The target is the UPF0102 protein Smed_3545 from Sinorhizobium medicae.

Target sequence: MKAERSDDLKLKALKRGHLAEYRAALCLILKGYRIVAMRYRTRLGEIDIIARRGDLIACVEVKARRSFDDAIFAVSSTAQRRIRAASEVWLSRQGDFHRLSLRYDIVAVMPWRWPRHLTDAF

Starting nanobody, numbered sequentially along the chain: ELQLVESGGGLVQAGGSLTVSCAASGRTSGIEVMGWSRQAPGKERELVAVIFANGVIAYADTVKGRFTISRDNAKNTLYLQMNSLKPEDTAMYYCAAYLGSAADKVYWGQGTQVTVSG

All structures and shifts in binding described here came from computation, not measurement.

The first trial, V50Y/V56W, sent predicted affinity down. Both swaps replaced a compact valine with a bulky aromatic in CDR2, the binder's second recognition loop. Neither the starting design nor the variant could be placed reliably on the target, so contacts offered no explanation. The starting design remained the parent sequence, the best design so far and the basis for the next trial.

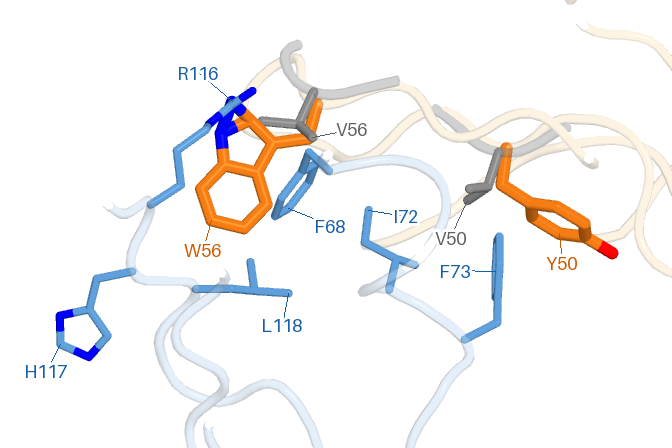
V50Y/V56W near target Phe68, Ile72, Phe73 and Leu118, with the old binder laid onto the new pose, old side chains gray, new ones orange and target residues blue. In every panel, a dashed line is a polar contact in that particular model; the text counts only contacts that most of the models share.

For E32N, in CDR1, the computed effect on binding was probably unfavorable. The swap shortened the side chain and removed its negative charge, but with no dependable model of either complex, the cause was unclear. Glu32 stayed.

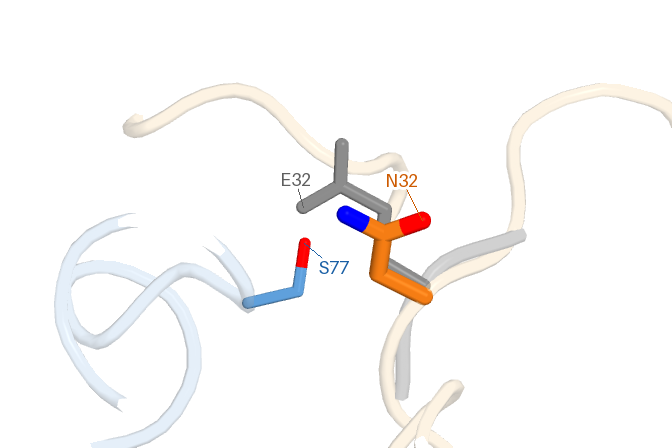
E32N beside target Ser77, with the old binder laid onto the new pose.

When E32H/F52N was introduced, the modelled complex was weaker. This pair put histidine in place of the CDR1 acid and traded a CDR2 aromatic ring for a small amide. The binding geometry was still uncertain, and neither swap could be blamed alone. Both were dropped.

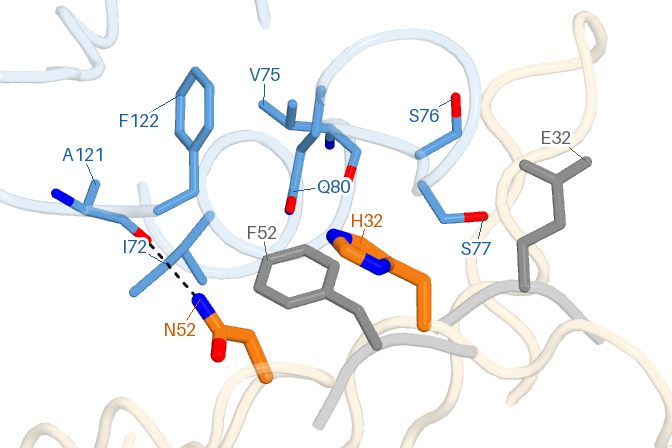
E32H/F52N near target Ile72, Val75, Ser76, Ser77 and Gln80.

Incorporating D104Q was predicted to reduce affinity. It replaced a CDR3 carboxylate with a longer, neutral amide. The charge may have mattered, though neither version had a trustworthy pose to show how, and the parent sequence kept Asp104.

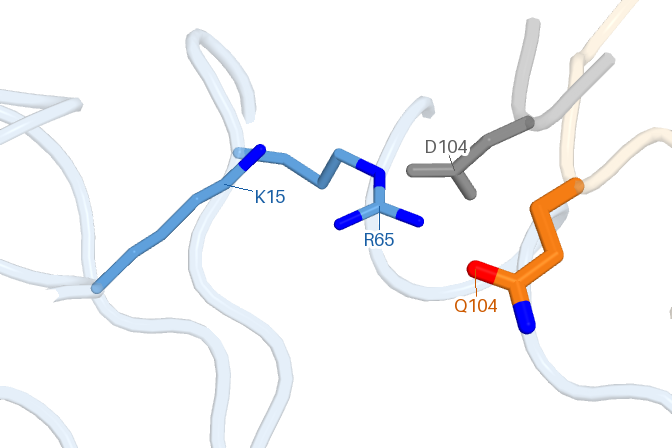
D104Q with target Lys15 and Arg65.

The Y98I variant was also an affinity-reducing change in the predictions. A branched aliphatic side chain took the place of a broad, hydroxyl-bearing ring in CDR3. The binder's placement stayed unresolved, leaving the loss unexplained, and the swap was discarded.

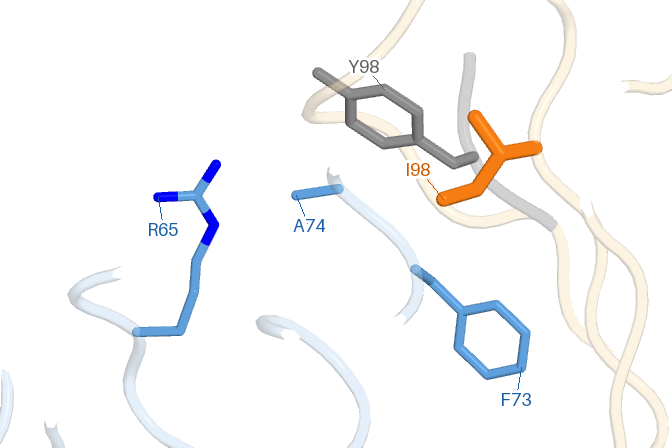
Y98I near target Arg65, Phe73 and Ala74.

Next came F52W/A53N in CDR2, and the binder's predicted hold on the target became far tighter. For the first time, a well-defined complex emerged. Binder Trp52 lay against target Gln80 and hydrogen-bonded to the backbone of target Val75, while binder Asn53 hydrogen-bonded to target Ser77. Tryptophan has a ring NH that phenylalanine lacks, and asparagine offers an amide where alanine has only a methyl, so both plausibly suited this polar patch. Their contributions were not separated, and both entered the parent sequence.

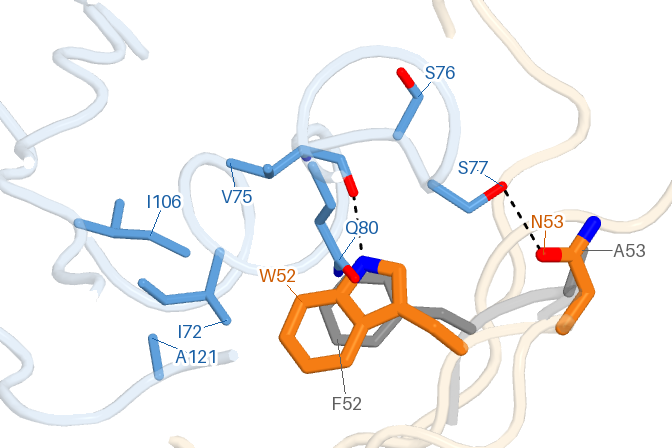
F52W/A53N with target Ile72, Val75, Ser77 and Gln80.

With V33I/Y98K, predicted affinity went up. In CDR1, Ile33 kept valine's contact with target Phe73 while offering an extra carbon. In CDR3, Tyr98 had touched target Phe73 and Ala74, whereas Lys98 touched only Phe73, presumably through its hydrocarbon stem.

Elsewhere, binder Glu32 gained contact with target Ser76 and hydrogen bonds to the side chain and backbone of target Ser77. Binder Arg45 lost its salt bridge to target Asp70, and binder Leu47 left target Asp69 and Phe73. The gains apparently outweighed the losses, and the pair was carried forward.

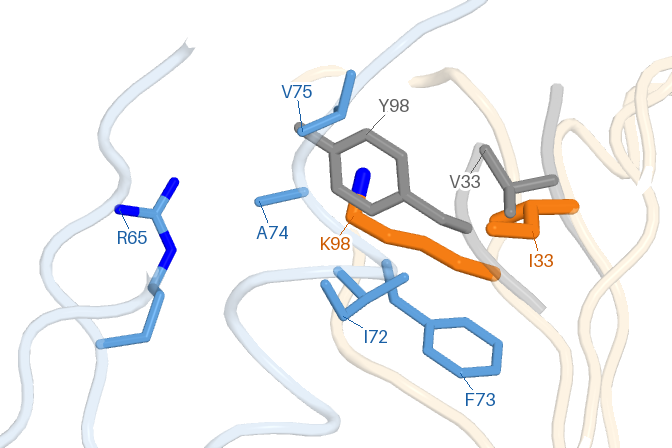
V33I/Y98K around target Ile72, Phe73 and Ala74.

The computed effect of I57T on binding was essentially nil. Isoleucine and threonine alike only grazed target Ala121, which may be why this CDR2 position tolerated a polar group. Extra packing appeared elsewhere, including binder Leu47 against target Asp69, but brought no clear benefit. The parent sequence retained Ile57.

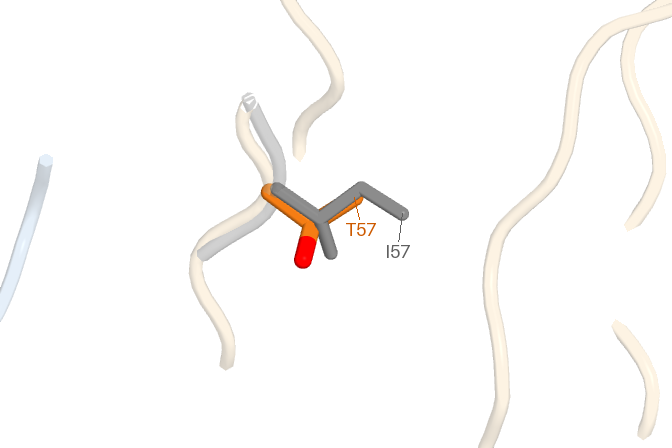
I57T, with no target residue close enough to be drawn.

Once I33L/V50L was introduced, the predicted complex was far weaker. Binder Ile33 had rested on target Phe73, and binder Val50 on target Ile72 and Phe73. With two leucines, there was no longer a reliable pose. Leucine is also hydrophobic but branches farther from the backbone, so shape probably mattered at one or both positions. Neither swap was kept.

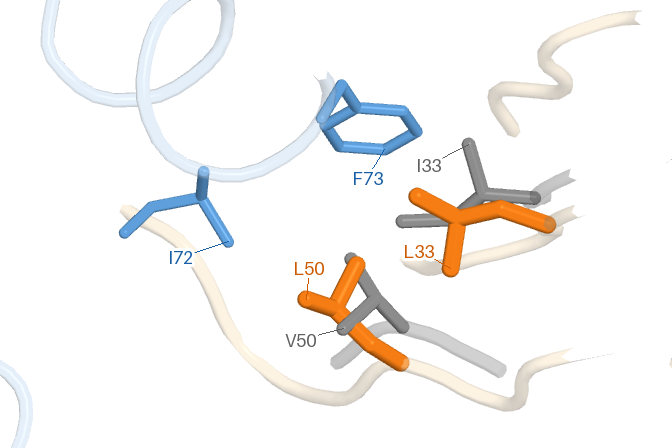
I33L/V50L beside target Ile72 and Phe73.

Incorporating V50P/A58Y was expected to reduce affinity sharply. In CDR2, Pro50 kept valine's contact with target Phe73 but lost Ile72, and Tyr58 met target Leu118 where alanine had met Ala121. Binder Glu32 and Lys98 also lost their packing on target Ser76 and Phe73, respectively, although binder Arg45 and Leu47 recovered earlier contacts. Proline may have strained the backbone, or tyrosine's bulk may have shifted the binder. The parent sequence stood.

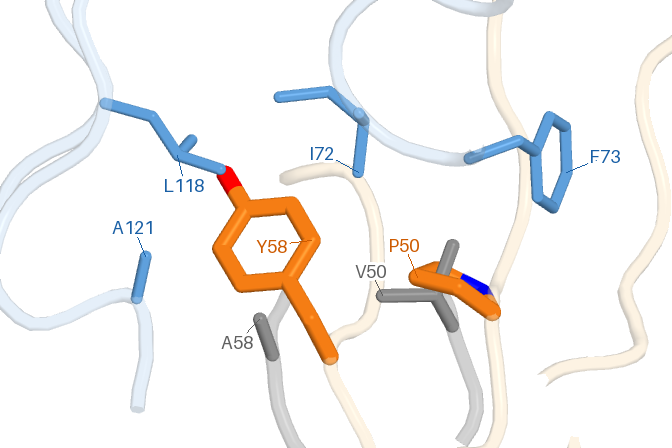
V50P/A58Y with target Ile72, Phe73, Leu118 and Ala121.

The V106I variant was modelled as a slightly affinity-enhancing change. Valine at this CDR3 position had touched target Phe73, and isoleucine kept that contact while also reaching target Asp70. The added carbon likely extended the packing without disturbing a fit that suited a beta-branched side chain. Ile106 joined the parent sequence.

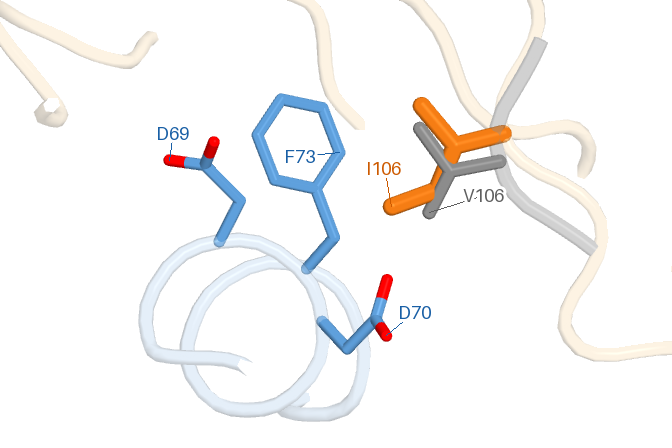
V106I near target Asp69, Asp70 and Phe73.

After N54F/V56I, the binder's computed grip was far looser. In CDR2, Asn54 had leaned on target Ser77 and hydrogen-bonded to target Gln80. Phe54 preserved the packing, but its ring could not supply that bond. Binder Ile56 contacted target Phe122 just as valine had. The missing hydrogen bond was the more visible suspect, though added bulk at either position could have contributed. Both swaps were rejected.

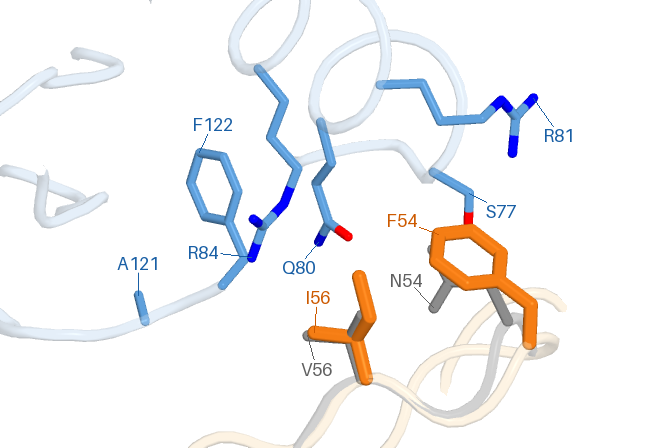
N54F/V56I with target Ser77, Gln80 and Phe122.

For S101T/A102S, predicted affinity stayed about flat. Neither CDR3 position made lasting contact with the target before or after, so these modest swaps probably had little to act on. Binder Val56 picked up contact with target Gln80, while binder Arg45 lost a salt bridge with target Asp69. The parent sequence was left as it was.

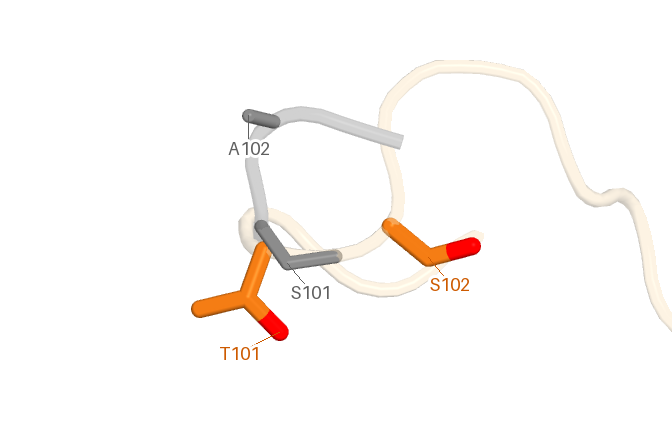
S101T/A102S, with no target residue near enough to be shown.

The modelled effect of N54L/A58V was strongly unfavorable. Binder Leu54 touched target Arg81, giving up asparagine's contact with Ser77 and hydrogen bond to Gln80. Binder Val58 kept target Ala121 and added Leu118. A hydrogen bond from binder Glu32 to target Ser77 also vanished, as did the salt bridge from binder Arg45 to target Asp69. Extra hydrophobic contact seemed a poor exchange for these polar links, and the pair was set aside.

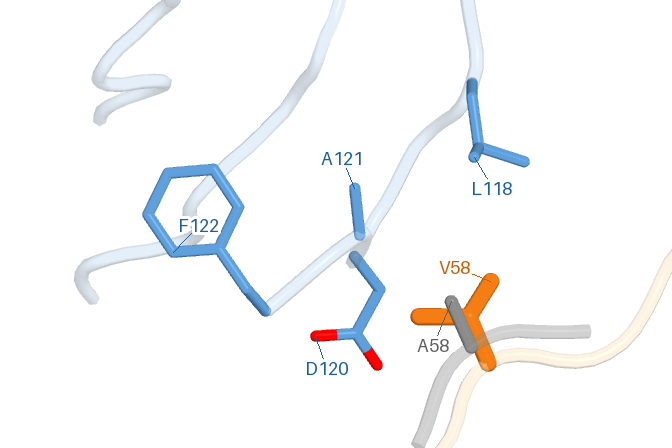
A58V beside target Leu118, Ala121 and Phe122.

When V56D was introduced, the complex was predicted to be far weaker. Binder Asp56 still touched target Phe122 and even formed a salt bridge with target Arg84. Binder Glu32 and Leu47 gained contacts too, while binder Asn54 lost its packing on target Ser77. These contacts alone did not explain so large a drop. One possibility is that stripping water from a carboxylate beside a phenyl ring cost more than the salt bridge returned. Val56 stayed.

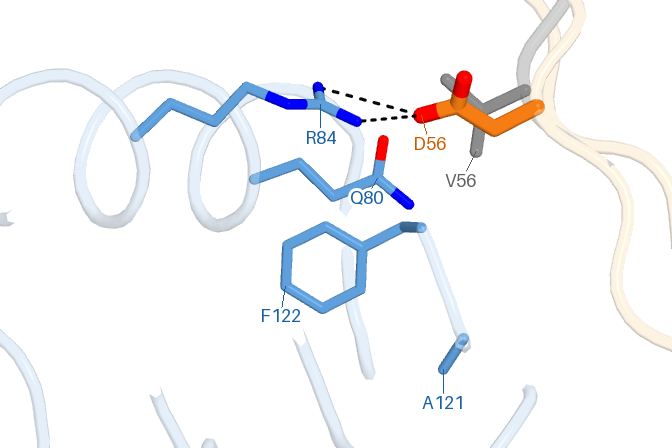
V56D with target Gln80, Arg84 and Phe122.

Incorporating W52F/K98Y reduced computed affinity greatly. Both swaps restored starting residues, and the binder could no longer be positioned with confidence. Its Trp52 had nestled against target Ile72 and Gln80 and hydrogen-bonded to the Val75 backbone, while its Lys98 had rested on target Phe73. Since Tyr98 had been compatible with a well-defined complex earlier, losing tryptophan was the likelier cause, although the trial did not isolate it. Neither reversal was kept.

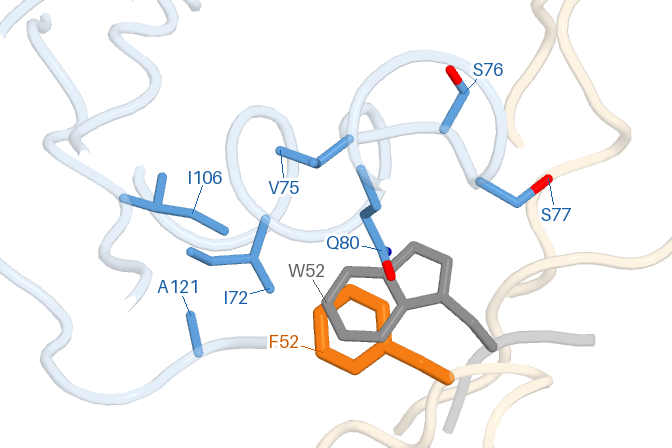
W52F near target Ile72, Val75 and Gln80.

The best design overall carried V33I/F52W/A53N/Y98K/V106I. It had a confidently modelled interface and was predicted to bind far better than the starting nanobody.

Final sequence: ELQLVESGGGLVQAGGSLTVSCAASGRTSGIEIMGWSRQAPGKERELVAVIWNNGVIAYADTVKGRFTISRDNAKNTLYLQMNSLKPEDTAMYYCAAKLGSAADKIYWGQGTQVTVSG

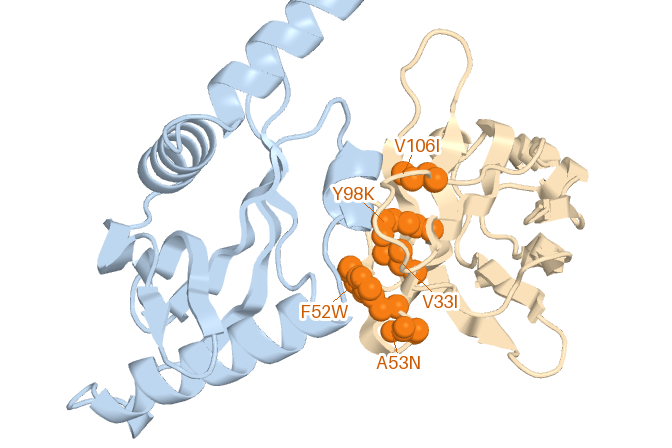
The whole final complex, with the target pale blue, the binder pale orange and side chains that differ from the start as orange spheres.

Against this target, the predictions favor closely fitted hydrocarbon around target Ile72 and Phe73. Binder Ile33, Val50, Ala96, Lys98 and Ile106 all met Phe73, with beta-branched side chains at 33, 50 and 106. The neighboring target stretch from Val75 to Gln80 appears to want hydrogen-bonding partners, supplied by binder tryptophan at 52, asparagines at 53 and 54, and glutamate at 32. Small nonpolar side chains at binder 56 and 58 suit target Phe122 and Ala121.

Around these patches, the modelled interface favors matched charges, pairing binder Glu44, Arg45 and Asp104 with target Arg113, Asp69 and Arg65, respectively. The binder's framework also contributes Leu47 against target Phe68 and Ile72, and Ser37 and Trp108 against target Asp69.

The predictions argue against aspartate at binder 56 and glutamine at 104. With the caution due to paired swaps, they also discourage giving up Trp52, making 54 hydrophobic, reshaping Val50 or enlarging Ala58. Binder positions 57, 101 and 102 tolerated the swaps tried but offered no predicted gain.